A tryptophan on a β-strand, with phenylalanines nearby and glutamates to one side, marks this site on a galectin from the oyster Crassostrea gigas. Facing it is a 70-residue minibinder that makes contact through two helices. Every structure here is computed, and every verdict on binding is drawn from those models, with nothing measured.

Target sequence: MKKLRKPAVEWLPGRLQTGSWVTLQAIPKKNWQQFVINFVCDGKESGDIAFHFNVRKSDRQVFRNSCQNGVWGQEERETPFFPFDSGHASEIVFFVNNDKFMTFVNGQSFIEFKHRLPLERITHLFMDGDCNFYEPEIFV

Starting binder: MPHQKLNEAQLREDLEVLRGALRRLRRAIRRNEAAGATPGDPAYASHLRTRARFERMLATYEGRYAEVRA

In silico complex, binder last:
Amino acid sequence: MKKLRKPAVEWLPGRLQTGSWVTLQAIPKKNWQQFVINFVCDGKESGDIAFHFNVRKSDRQVFRNSCQNGVWGQEERETPFFPFDSGHASEIVFFVNNDKFMTFVNGQSFIEFKHRLPLERITHLFMDGDCNFYEPEIFV
Amino acid sequence: MPHQKLNEAQLREDLEVLRGALRRLRRAIRRNEAAGATPGDPAYASHLRTRARFERMLATYEGRYAEVRA
Repeated sequence: MKKLRKPAVEWLPGRLQTGSWVTLQAIPKKNWQQFVINFVCDGKESGDIAFHFNVRKSDRQVFRNSCQNGVWGQEERETPFFPFDSGHASEIVFFVNNDKFMTFVNGQSFIEFKHRLPLERITHLFMDGDCNFYEPEIFV
Repeated sequence: MPHQKLNEAQLREDLEVLRGALRRLRRAIRRNEAAGATPGDPAYASHLRTRARFERMLATYEGRYAEVRA
């Protein structure tokens, strides 16, 4: 798998639909504080964010939200376990269900995020922060 | 609708979608093999790894479903 230069932008090869998934490998750096994975809309660098997935070390929480027309929605941060650690690969799967994203970390069910914006608006992933990212596997 | 019944129904639907995704992936693998793909082919190797990953995910999720029904 190819390591990505950050900020990383990875275009979807088609529209996400029920049964689609995105798998990526993330390795937090030594002394990391946070990293982010955004599902971004409309082919824009600063477009609406359908699903913001922000991992914060000090909080030991993943903050999830959406951003539409520059306005953040309701933040969700309930985090059942916190598997992210420096130098350790986390395999993160974002699986698209009818009404929500389901996520898995290293094969374990993690958090869910109900769809707030239409899936068909999502055009690319944006990845940044104190983490090494590798080219995602995308199945639409 | 009772709360327990709703949660069970949602987990059952989630599980069916995961199973459907695995079926689609298995079909893609079979198409690769029919076309002569070998483990040296990067796309085919990637599909094989993903199948193994999904089989593990499915097992984990089936465990969650069994616990809800217990």

Each variant makes one replacement in the incumbent, the best design so far.

## Leucine 18 to phenylalanine

Leu18, on the binder's first helix, rests against the target's Phe95. Does changing leucine 18 to phenylalanine hold the target more firmly?

No, the predicted hold is about as firm. The ring keeps Phe95 and also reaches Met102 and Phe104, so there seems to be room for it, but the added contact brings no clear benefit.

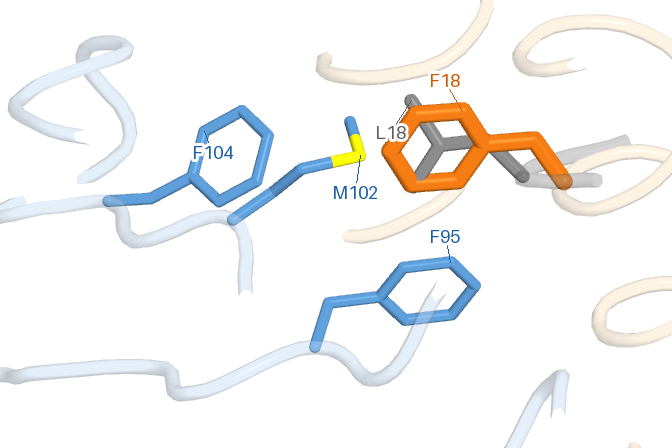
Leucine 18 to phenylalanine beside Phe95, Met102 and Phe104, with the old side chain gray, the new one orange and target residues blue. In every panel, a dashed line is a polar contact in that particular model; some don't hold up in repeat predictions, and the text doesn't count them.

## Arginine 24 to glycine

The binder's Arg24, in the first helix, lies against the target's Gly19 and Phe139 and hydrogen-bonds to the Gly19 backbone. Arginine 24 to glycine: keep, cut or indifferent?

Cut; predicted binding worsens. Glycine makes no lasting contact, and the binder's Ala21 and Leu25 leave the target's Trp21. New contacts along the second helix apparently cannot compensate, and glycine may also loosen the first.

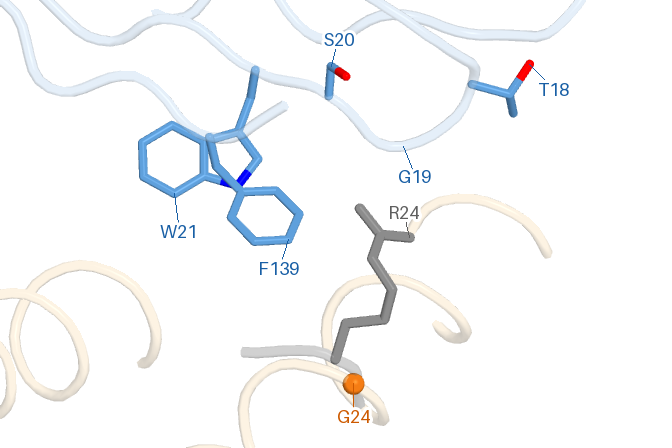
Arginine 24 to glycine, with target residues Gly19, Trp21 and Phe139.

## Arginine 24 to tyrosine

Suppose the same arginine, touching Gly19 and Phe139, gives way to a ring. Is it fair to claim that arginine 24 to tyrosine makes a better binder?

No, it is predicted to bind worse. Tyrosine keeps Phe139 but loses Gly19. Both replacements here forfeit the backbone hydrogen bond, suggesting that arginine's long reach and donor tip matter more than bulk alone.

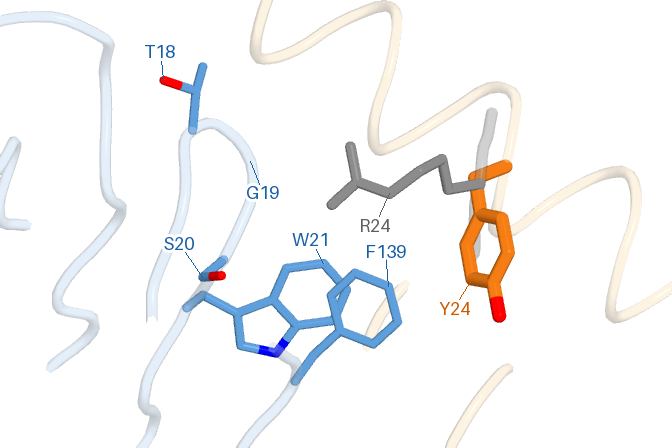
Arginine 24 to tyrosine, with target residues Gly19 and Phe139.

## Methionine 57 to alanine

Met57, on the binder's second helix, nestles against the target's Val93 and Phe104. Does methionine 57 to alanine help or hurt?

It hurts in the model. Alanine touches only Phe104, while the binder's Tyr61 leaves that ring and its Thr50 loses a hydrogen bond to the target's Glu137. A methyl group probably leaves this hydrophobic patch underfilled.

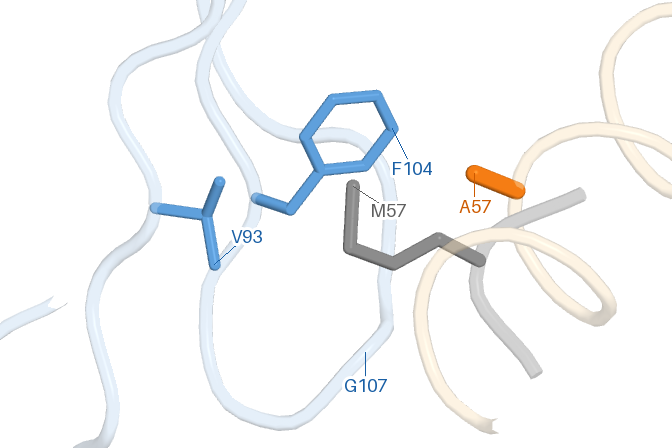
Methionine 57 to alanine, with target residues Val93, Phe104 and Gly107.

## Serine 46 to arginine

The binder's Ser46, in the second helix, hydrogen-bonds to the target's Glu137. Which binds more tightly, the incumbent or the serine 46 to arginine variant?

Neither; the predictions look equivalent. Arginine lies against Glu137 without forming the salt bridge their charges would allow, seemingly trading one modest contact for another.

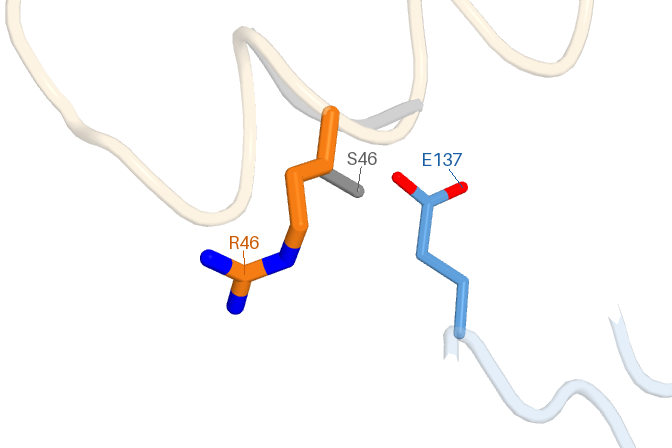
Serine 46 to arginine, with the target's Glu137.

## Threonine 50 to asparagine

A turn further along, the binder's Thr50 touches the target's Trp21 and hydrogen-bonds to Glu137. What is threonine 50 to asparagine likely to do?

It greatly enhances predicted binding, and this variant becomes the incumbent. Asparagine keeps both partners and adds a hydrogen bond to the target's Thr23. The binder's Arg49 gains a salt bridge to Glu137, although Ala21 and Leu25 slip off Trp21.

An amide can donate and accept hydrogen bonds, and linking Thr23 with Glu137 is the likely advantage. The Arg49 bridge also appears in both weaker position 24 variants, so it is unlikely to suffice alone.

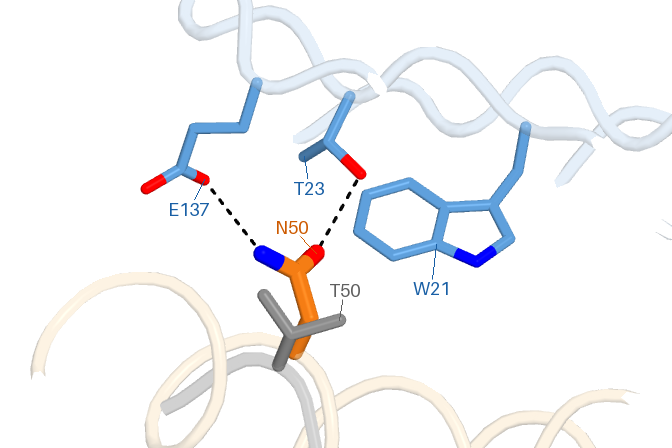
Threonine 50 to asparagine, with target residues Trp21, Thr23 and Glu137.

## Arginine 64 to glycine

Late in the second helix, the binder's Arg64 hydrogen-bonds to the target's Ser109. Does arginine 64 to glycine leave the target more firmly bound?

No, just as firmly in the prediction, although glycine has no stable contact. A peripheral hydrogen bond may be worth little when water can take its place.

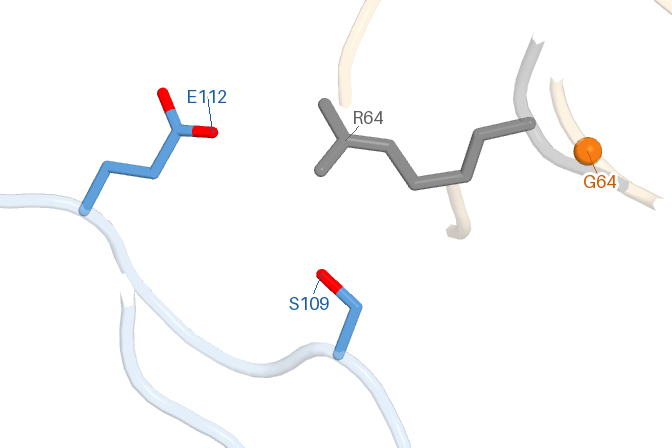
Arginine 64 to glycine, with target residues Ser109 and Glu112.

## Tyrosine 61 to histidine

The binder's Tyr61, in the second helix, now touches the target's Met102, Phe104 and Ser109 and hydrogen-bonds to Glu112. What is the call on tyrosine 61 to histidine?

Keep; predicted binding improves, making this the incumbent. Histidine retains only Phe104, and the binder shifts on the target. Its Gln10 hydrogen-bonds to Glu112, and its Glu13 pairs with Lys100 while approaching the like-charged Glu112. Its Asp14 leaves Asn97, Lys100 and Met102. The smaller ring may permit a better overall fit, since its own contacts do not explain the gain.

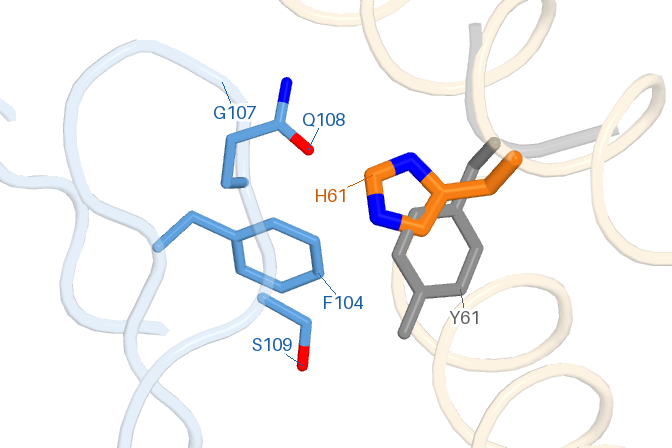
Tyrosine 61 to histidine, with the old binder laid onto the new pose beside the target's Phe104, Gly107, Gln108 and Ser109.

## Aspartate 14 to threonine

In this pose, Asp14 on the binder's first helix touches the target's Phe104 and hydrogen-bonds to Ser109. Would you agree that aspartate 14 to threonine makes a better binder?

Yes, it is predicted to bind better and becomes the incumbent. Threonine keeps Phe104 and gives up Ser109, which now hydrogen-bonds to the binder's Gln4. The binder's His3 meets Gln108, while Gln10 leaves Glu112 and Val17 leaves Phe104. With its Lys100 partner already gone, aspartate's charge plausibly suits this aromatic neighbor less than a neutral, methyl-bearing side chain does.

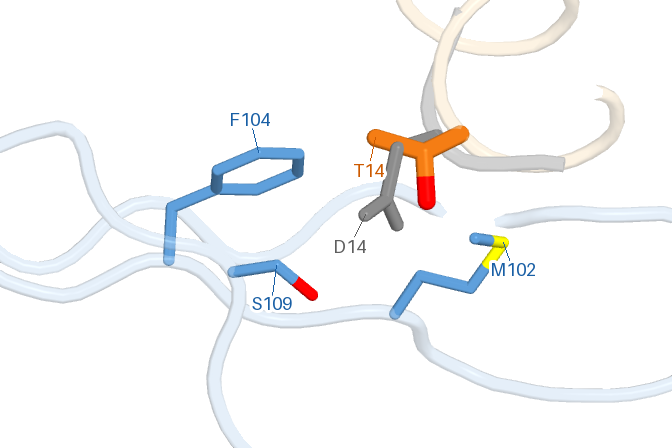
Aspartate 14 to threonine, with target residues Met102, Phe104 and Ser109.

## Proline 2 to phenylalanine

Pro2, in the binder's N-terminal loop, rests on the target's Phe81. Does proline 2 to phenylalanine help or hurt?

Neither, by prediction. The ring keeps Phe81 and adds Pro83, but contact between loops at the rim may be too loose to count.

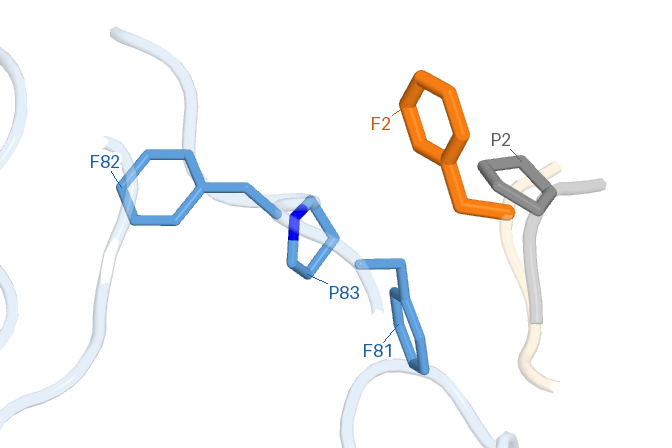
Proline 2 to phenylalanine, with target residues Phe81, Phe82 and Pro83.

## Serine 46 to arginine in the shifted pose

The binder's Ser46 now lies against the target's Glu137 as well as hydrogen-bonding to it. Does the incumbent or the serine 46 to arginine variant bind more tightly?

They come out level in the model. Arginine again touches Glu137 without a salt bridge, perhaps because the binder's Arg49 and Arg53 already serve that charge.

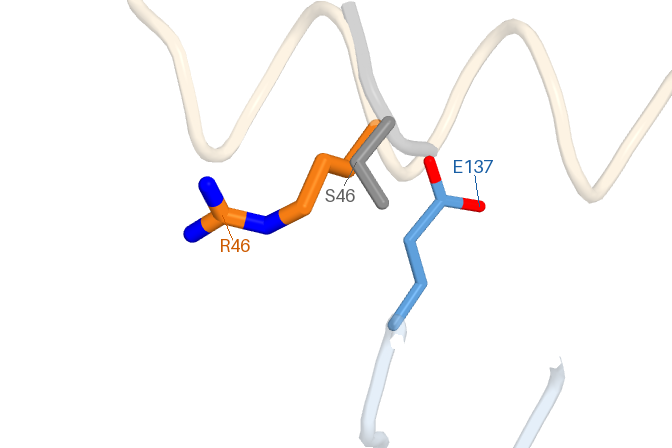
Serine 46 to arginine, with the target's Glu137.

## Valine 17 to threonine

Val17, on the binder's first helix, contacts the target's Phe95 and Met102. What should valine 17 to threonine do to binding?

Likely nothing, the prediction says. Similar in shape, threonine keeps both contacts and hydrogen-bonds to Asn97, while the binder's Leu25 leaves Phe139. The new bond may only repay the cost of taking a hydroxyl out of water.

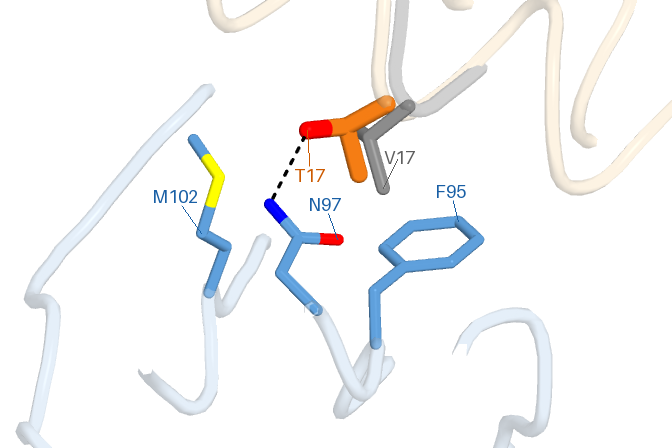
Valine 17 to threonine, with target residues Phe95, Asn97 and Met102.

## Proline 2 to isoleucine

The binder's Pro2 still sits on the target's Phe81. Does proline 2 to isoleucine give a firmer hold?

No, the modelled hold is much the same. Isoleucine also touches Phe81, which seems indifferent among the nonpolar partners tried.

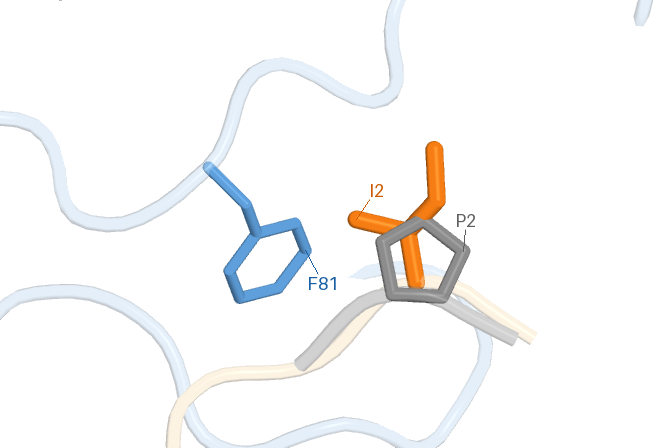
Proline 2 to isoleucine, with the target's Phe81.

## Alanine 28 to isoleucine

Ala28, on the binder's first helix, touches the target's Phe139. Is alanine 28 to isoleucine one to keep or cut?

It makes little difference; predicted binding is flat. Isoleucine contacts Phe139, but the binder's Leu25 and His47 lose that ring, and Arg24 loses a hydrogen bond to the target's Val140 backbone. The bulk appears to displace as much as it adds.

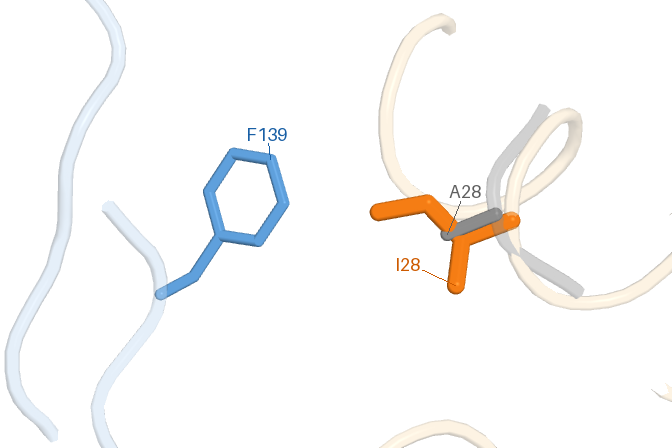
Alanine 28 to isoleucine, with the target's Phe139.

## Alanine 21 to valine

The binder's Ala21, midway along the first helix, touches the target's Phe95. Does the claim that alanine 21 to valine binds better hold up?

No, the two are predicted to be about equal. Valine adds Gly19 and Trp21, while the binder's Leu25 loses Phe139. Valine's poorer fit to a helix may also offset the extra packing.

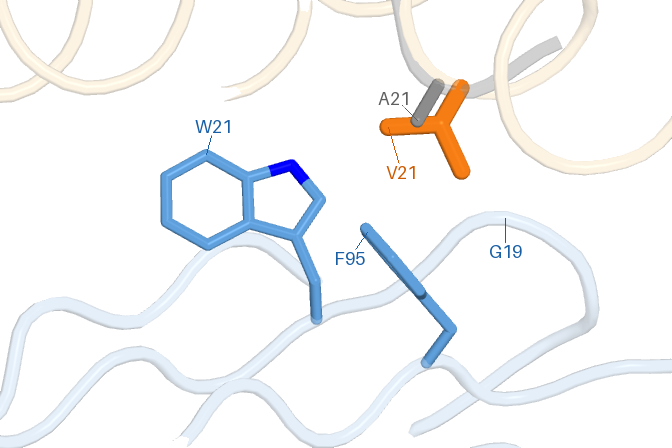
Alanine 21 to valine, with target residues Gly19, Trp21 and Phe95.

## Leucine 25 to phenylalanine

Leu25, on the binder's first helix, contacts the target's Trp21 and Phe139. Does leucine 25 to phenylalanine help or hurt?

It hurts predicted binding. The ring keeps only Trp21, and the binder's distant Gln4 lets go of Ser109. Other variants lose the contact between position 25 and Phe139 without penalty, so the likelier cause is a rigid ring nudging the helix and disturbing its far end.

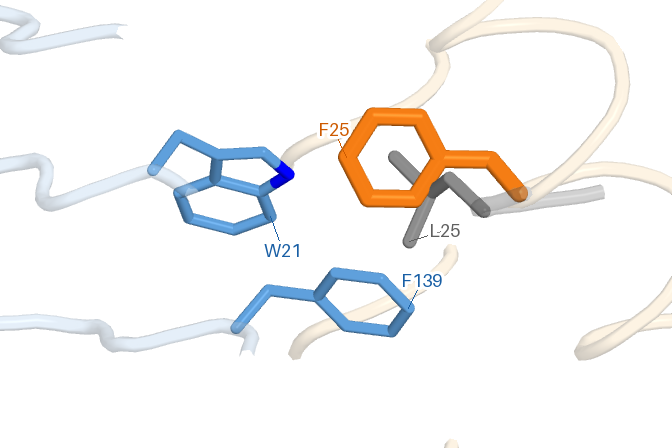
Leucine 25 to phenylalanine, with target residues Trp21 and Phe139.

## What this target wants

The best design carries threonine 50 to asparagine, tyrosine 61 to histidine and aspartate 14 to threonine. Its modelled interface is confident, and its predicted binding is far better than at the start.

Final binder: MPHQKLNEAQLRETLEVLRGALRRLRRAIRRNEAAGATPGDPAYASHLRNRARFERMLATHEGRYAEVRA

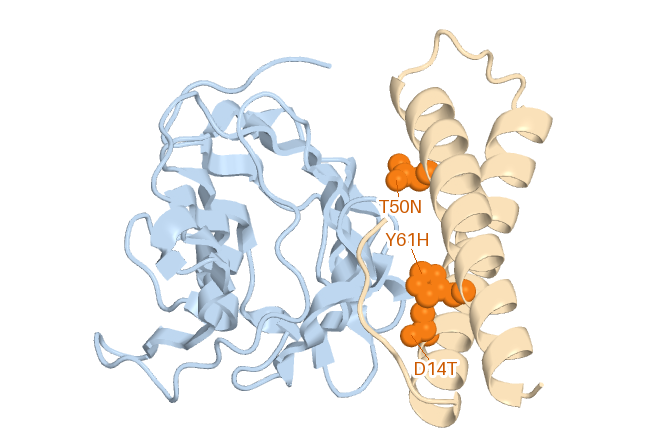
The final complex, with the target pale blue, the binder pale orange and side chains that differ from the start as orange spheres.

The predictions favor a hydrophobic center with well-placed polar partners around it. The binder's Val17, Leu18, Ala21, Leu25, Phe54 and Met57 cover the target's Trp21, Val93, Phe95, Met102 and Phe104. Position 57 prefers methionine's long nonpolar chain to alanine, and position 25 prefers leucine to phenylalanine. Phe54 is untested.

At the polar border, the models most strongly favor asparagine at binder position 50, linking the target's Thr23 and Glu137, with Arg49 and Arg53 supplying salt bridges nearby. They also favor arginine at 24 to reach the Gly19 backbone, the compact histidine at 61 and, in the resulting pose, neutral threonine at 14 beside Phe104.

The replacements to avoid are those that lose Arg24's reach, shrink Met57 or crowd position 25. Extra bulk at 2, 18, 21, 28 or 46 earns no predicted gain, so an added contact is not enough reason to keep a replacement.